Minibinder variants against the TAFH domain of mouse TFIID subunit 4B

The target is the TAFH domain of mouse subunit 4B of TFIID, a general transcription initiation factor. The site is a largely helical surface with a hydrophobic middle, bordered by loops and by polar and charged side chains.

Target sequence: ENVKKCKNFLSMLIKLACSGSQSPEMGQNVKRLVEQLLDAEIEAEEFTRKLYIELKSAPQPHLVPFLKKSVVALRQLLPNSQSFIENCVKEVSGDVVI

Starting binder, 81 residues: SMTLPQQERATESRIVVAQRAIQAQKWYLRIAMRWLRWSRPGSRSARAMAKPIRELKRAIRLQKRDLRDAKARLAIIRAMM

Computed backbone of the complex, before any changes:
Amino acid sequence: ENVKKCKNFLSMLIKLACSGSQSPEMGQNVKRLVEQLLDAEIEAEEFTRKLYIELKSAPQPHLVPFLKKSVVALRQLLPNSQSFIENCVKEVSGDVVI
Amino acid sequence: SMTLPQQERATESRIVVAQRAIQAQKWYLRIAMRWLRWSRPGSRSARAMAKPIRELKRAIRLQKRDLRDAKARLAIIRAMM
Repeated sequence: ENVKKCKNFLSMLIKLACSGSQSPEMGQNVKRLVEQLLDAEIEAEEFTRKLYIELKSAPQPHLVPFLKKSVVALRQLLPNSQSFIENCVKEVSGDVVI
Repeated sequence: SMTLPQQERATESRIVVAQRAIQAQKWYLRIAMRWLRWSRPGSRSARAMAKPIRELKRAIRLQKRDLRDAKARLAIIRAMM
């Protein structure tokens, strides 16, 4: 349940950053941050800090608590982070000319 | 099976999680709408955002329904205690 909410949110981060990004670098950076989070290379605190910078957003105090608990469970359910990211990109895919 | 106090705590947790998810989704929707407003109407970028924005709006509606259901459940549990 909480895992589904987290999975859907991370999927939407990628889909919109890749489809609506004003810069091809933003889409790539969001994908990289999600991959690092799912691979346990970074945790929720570092992920959100870098995400706010990338999206040019003020910090959101609810985001770390939302992610922290659910990401641990999600890592167990998604052993292949690259497949997850590829599926998100496929769903927004047409040829993005950037 | 769960006792009423256990059901109460589980339902309170469901409410907190739903509230946090709605806040995160609304935050990201605001960012996506900013991107859409800065895109040229009819551009490839604007068209590409339409489906994911609809999906995000749908996810928020479903999460709000879940939150309402959980609050109603909590009231029932507390009335039985």

Structures and effects on binding alike come from computational prediction, and none has been measured.

The binder meets the target with two helices. Helix 1 runs past target Pro65 and Phe66 and across the hydrophobic surface formed by Phe9, Leu13, Leu16 and Leu55. Helix 2 follows target Lys5, Met12, Lys15 and Ser19. Each variant is made from, and compared with, the best design so far, called the reference, which is initially the starting binder.

Arg20Leu/Trp27Phe is predicted to bind worse. On binder helix 1, Trp27 sits among target Phe9, Leu51, Tyr52, Leu55, Gln60 and Leu63 and hydrogen-bonds to Ser57. Phenylalanine, which is smaller and has no donor, loses that bond and no longer reaches Phe9, Leu51 or Leu63. Binder Leu20 keeps the arginine's contacts with target Pro65 and Phe66 and adds His62 and Lys69. The poorly filled pocket is the likelier cause, although the changes are not tested separately. The reference stays.

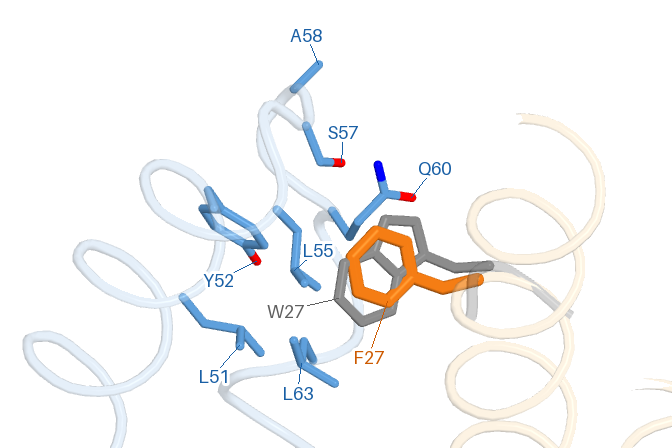
Trp27Phe, with the old side chain in gray, the new one in orange, and target residues including Leu51, Tyr52, Ser57 and Leu63 in blue. In every panel, a dashed line is a polar contact in that particular model; the text counts only contacts that most of the models share.

With Trp27Gln/Trp35Val, computed binding goes down sharply, and the pair is dropped. Binder Trp35, farther along helix 1, normally lies against target Leu16, Ala17, Gly20, Met26 and Leu55. The variant cannot be placed reliably on the target, so its new contacts are unknown. Replacing two large rings with a polar side chain and a small one plausibly removes much of the buried hydrophobic surface.

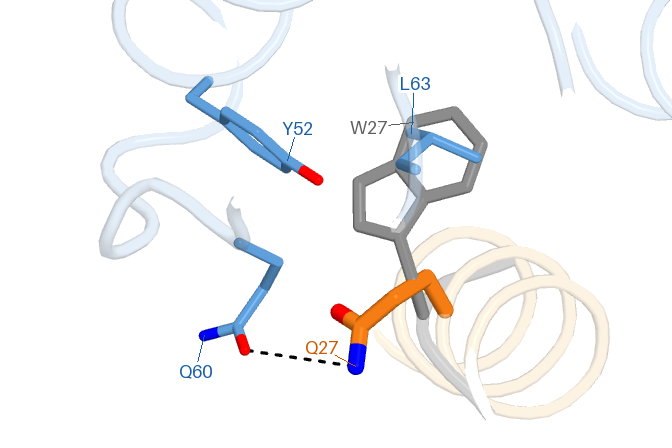
Trp27Gln, with the old binder laid onto the new pose, beside target Tyr52, Gln60 and Leu63.

Arg14His/Trp35Tyr is predicted to be damaging and is not kept. Binder His14 gains a hydrogen bond to target Glu1, where the arginine had no steady partner. Binder Tyr35 still touches target Met26 and bonds to the backbone of Leu55, but gives up the tryptophan's contacts with Leu16, Ala17 and Gly20. This suggests that new polar contacts do not repay the loss of the broader ring.

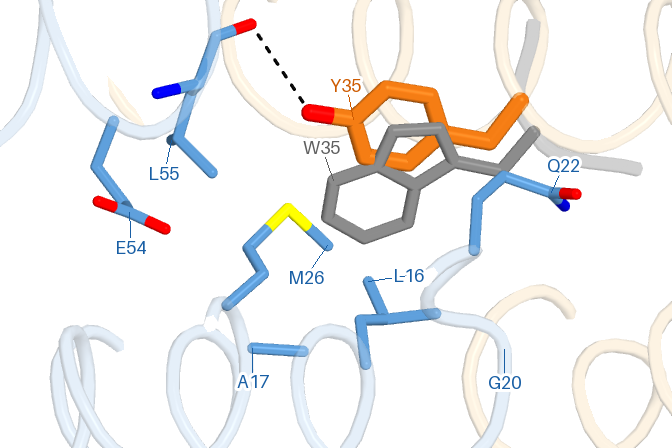
Trp35Tyr among target Leu16, Ala17, Gly20, Met26 and Leu55.

Gln23Asn leaves predicted affinity about level. The shorter amide on helix 1 stays against target His62 and adds a hydrogen bond to it, while the bond from binder Gln63 to target Lys5 disappears. A hydrogen bond at the edge of a site competes with water and may be worth little. The reference keeps Gln23.

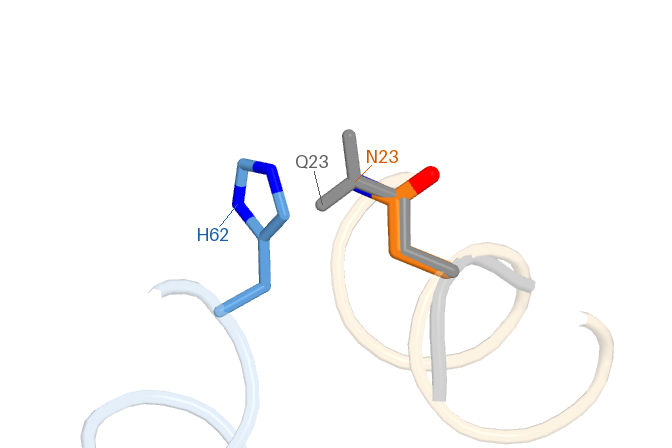
Gln23Asn next to target His62.

The modelled interaction gets weaker with Val17Ser/Arg20Trp/Trp35Lys, so none of these changes is retained. Binder Ser17 hydrogen-bonds to target Asn2, which the valine simply touched, and binder Trp20 adds target His62 to the existing Pro65 and Phe66 contacts. Binder Lys35 exchanges the tryptophan's packing for hydrogen bonds to the backbone of target Leu16, Ala17 and Ser19. Lost hydrophobic cover would fit the other replacements of Trp35, though each comes with additional changes.

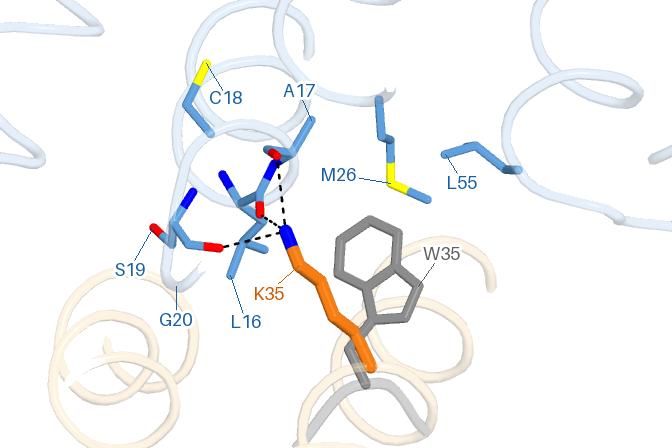
Trp35Lys with target Leu16, Ala17, Ser19, Met26 and Leu55.

For Val17Asn/Ile31Phe/Leu56Gln, predicted affinity falls steeply, and the reference stands. In the reference, binder Val17 touches target Asn2, binder Ile31 meets target Leu55, and Leu56 on binder helix 2 rests against target Met12. The variant has no trustworthy bound arrangement, so contacts cannot identify the cause. Crowding by the phenylalanine and a polar amide beside the methionine are both possibilities.

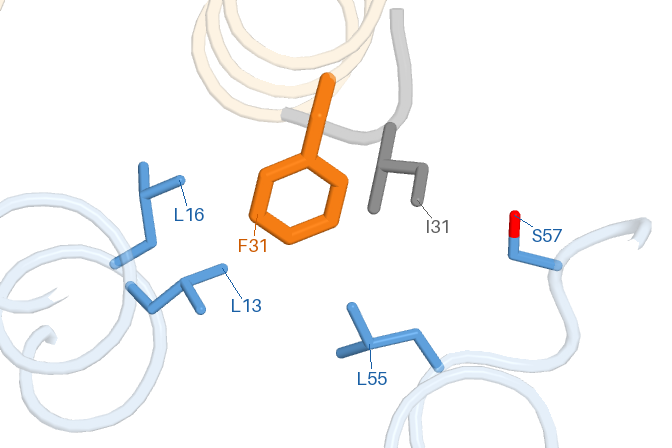
Ile31Phe with target Leu13, Leu16, Leu55 and Ser57.

Ala48Ser is predicted to be tolerated, with no clear gain. The alanine on helix 2 touches target Ser19, whereas the serine hydrogen-bonds to the backbone of target Gly20. One small peripheral contact appears to substitute for another, and the change is not carried forward.

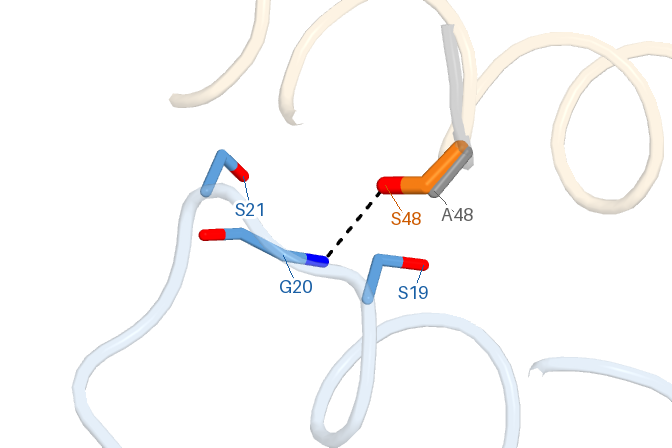
Ala48Ser near target Ser19, Gly20 and Ser21.

Computed binding hardly moves with Met49Leu. The methionine on helix 2 spans target Leu16, Ser19 and Gly20, while the shorter, branched leucine meets Ser19 and Ser21. Elsewhere, binder Trp35 picks up target Ser21 and Gln22, and binder Asp66 loses its salt bridge to target Lys5. These shifts may offset one another. Met49 remains in the reference.

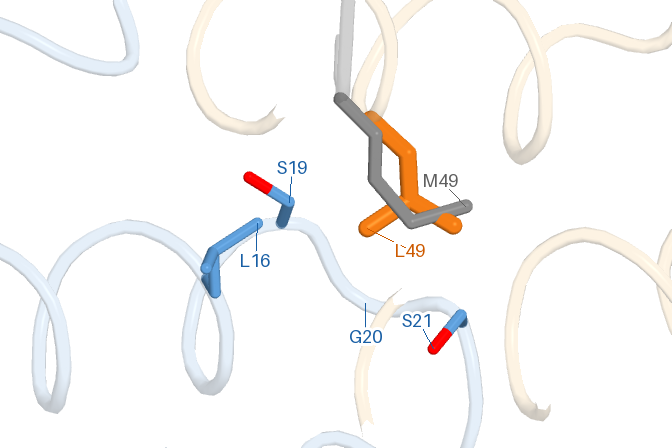
Met49Leu alongside target Leu16, Ser19, Gly20 and Ser21.

Ala59His is predicted to bind better. The alanine on helix 2 makes no lasting contact with the target, but histidine reaches target Asn8 and Met12. Its polar ring probably suits a spot where an amide adjoins a hydrophobic side chain, covering surface that a methyl group cannot reach. As the only change, it can take the credit, and this variant becomes the reference.

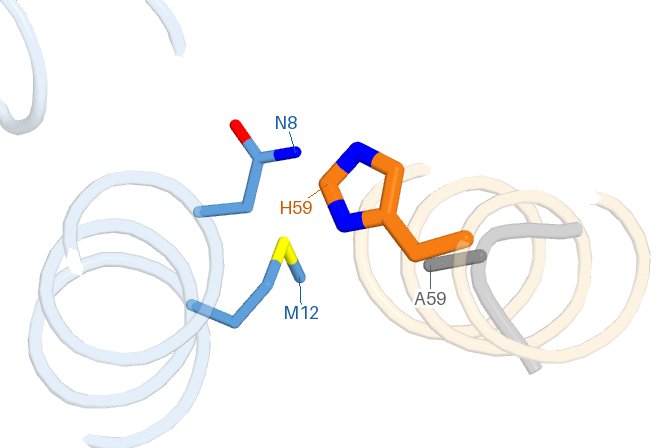
Ala59His facing target Asn8 and Met12.

With Tyr28Leu/Gln63Thr, the modelled interaction gets stronger, and both changes enter the reference. Tyr28 on binder helix 1 contacts target Met12, Leu13, Leu16 and Leu55 and hydrogen-bonds to the backbone of Leu13 and Ala17. Leucine gives up those bonds and Leu55 but gains target Phe9. On helix 2, Thr63 touches target Lys5 as the glutamine did. A compact aliphatic side chain may fit this hydrophobic patch more easily than tyrosine, but neither change is isolated. A bond from binder Arg30 to target Gln60 also appears, though it forms in several variants predicted to bind worse as well.

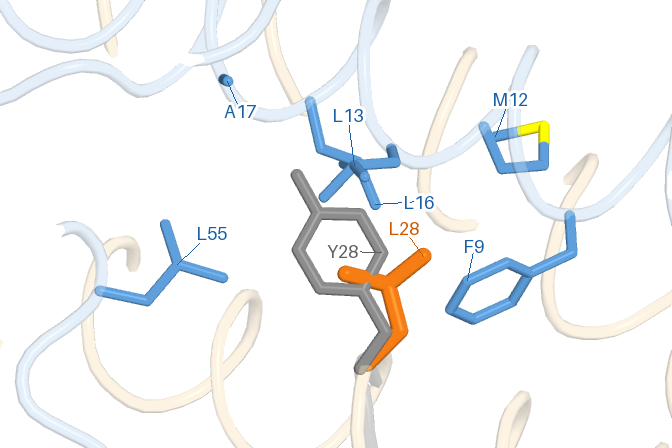
Tyr28Leu among target Phe9, Met12, Leu13, Leu16, Ala17 and Leu55.

Gln25Phe/Ser45Arg/Met49Asn makes little difference to predicted affinity and is set aside. Binder Phe25 lies against target Asn8 and Phe9, where the glutamine only grazed Phe9. On helix 2, Arg45 turns the serine's marginal contact into a backbone hydrogen bond with target Ser21 and also reaches Gln22. Binder Asn49 bonds to the backbone of target Gly20 but lets go of Ser19. Losses elsewhere, including the contact of binder Pro52 with target Leu16, may cancel the additions.

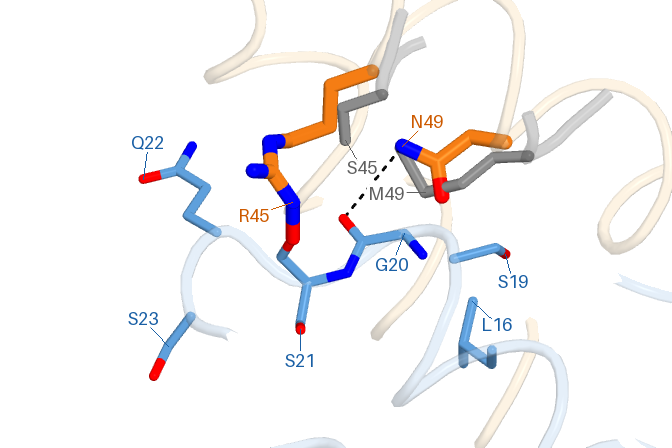
Ser45Arg/Met49Asn beside target Leu16 and the stretch from Ser19 to Ser23.

Met49Ser/His59Tyr is predicted to bind about as well as the reference, which is retained. Binder Ser49 only brushes target Ser19 and Gly20, both contacted by the methionine, while binder Tyr59 covers target Asn8 and Met12 just as histidine does. The simplest reading is that either ring serves at position 59 and that position 49 contributes little.

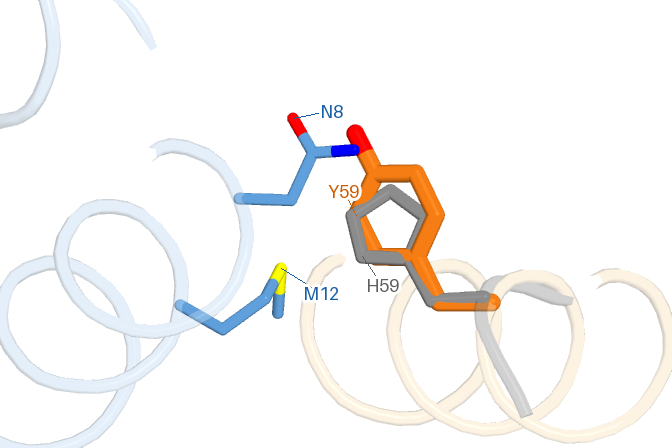
His59Tyr with target Asn8 and Met12.

Predicted affinity rises slightly with Arg20Leu/Ser45Arg/Pro52Ile, which becomes the reference. Binder Leu20 again adds target His62 and Lys69 to Pro65 and Phe66, and it removes a positive charge near that lysine. Binder Arg45 hydrogen-bonds to the backbone of target Gly20 and Ser21, which the serine scarcely reached. Binder Ile52 extends the proline's contact with target Leu16 to Met12 and Lys15, and restores a backbone NH within helix 2. Target Leu16 also changes partners, from binder Leu28 and Ala32 to Ile31 and Met49. The small gain cannot be assigned to one change, and Arg20Leu and Ser45Arg each appear earlier in a combination that brings no improvement.

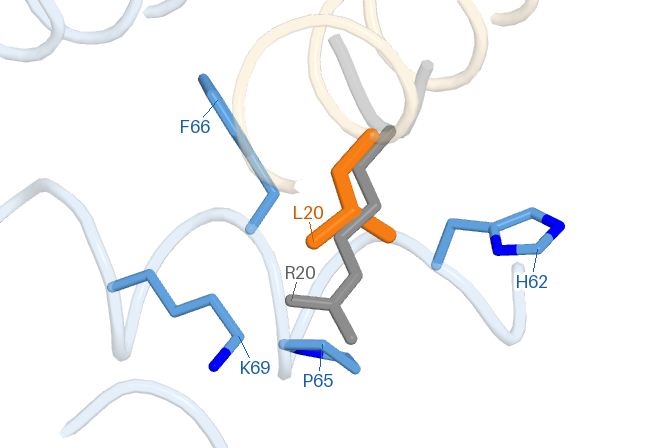
Arg20Leu with target His62, Pro65, Phe66 and Lys69.

Val16Asp/Ala18Leu leaves computed binding essentially unchanged and is not adopted. On helix 1, Asp16 replaces the valine's nonpolar contact with target Lys69 by a salt bridge, and Leu18 settles against target Lys5, which the alanine hardly met. Lysines at the rim of a site tend to be flexible and well hydrated, which may explain why engaging them yields so little.

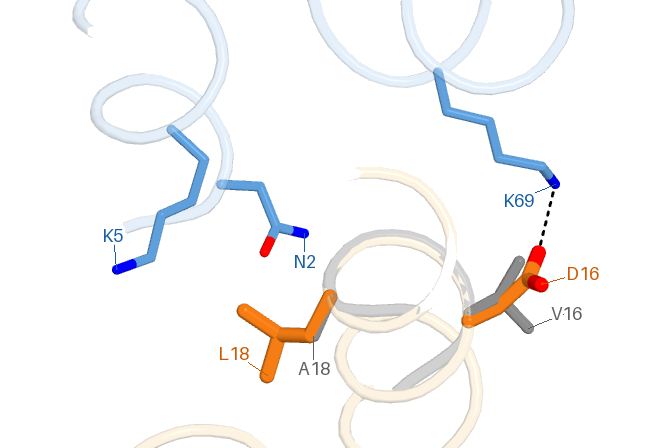
Val16Asp/Ala18Leu near target Asn2, Lys5 and Lys69.

The best design overall carries Arg20Leu/Tyr28Leu/Ser45Arg/Pro52Ile/Ala59His/Gln63Thr. It is predicted to bind far better than the starting binder, and its interface is modelled with confidence.

Final sequence: SMTLPQQERATESRIVVAQLAIQAQKWLLRIAMRWLRWSRPGSRRARAMAKIIRELKRHIRLTKRDLRDAKARLAIIRAMM

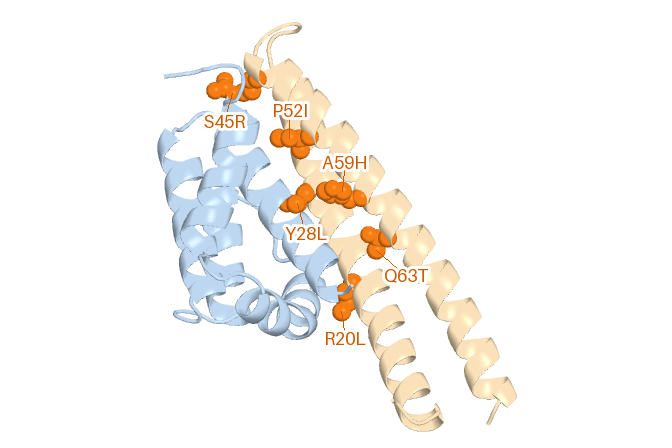
The whole final complex, with the target in pale blue, the binder in pale orange, and side chains that differ from the start as orange spheres.

The predictions favor a binder whose first helix lays a hydrophobic face across the middle of the site. Trp27 fills the pocket around target Leu51, Tyr52 and Leu63 while bonding to Ser57, and Trp35 covers target Leu16, Gly20 and Met26. Between the tryptophans, the best design has aliphatic Leu28 and Ile31, and its Leu20 lies over target Pro65 and Phe66. On helix 2, the predictions favor surrounding target Met12, with a ring such as histidine or tyrosine at position 59 and, less certainly, aliphatic side chains at 52 and 56.

They disfavor smaller or more polar replacements for either tryptophan, as well as the combination of asparagine at 17, phenylalanine at 31 and glutamine at 56, although all of this evidence comes from variants with several changes. Binder positions 16, 18, 23, 25, 45, 48 and 49 accept the alternatives tried, but extra hydrogen bonds or salt bridges around the rim do little for predicted binding.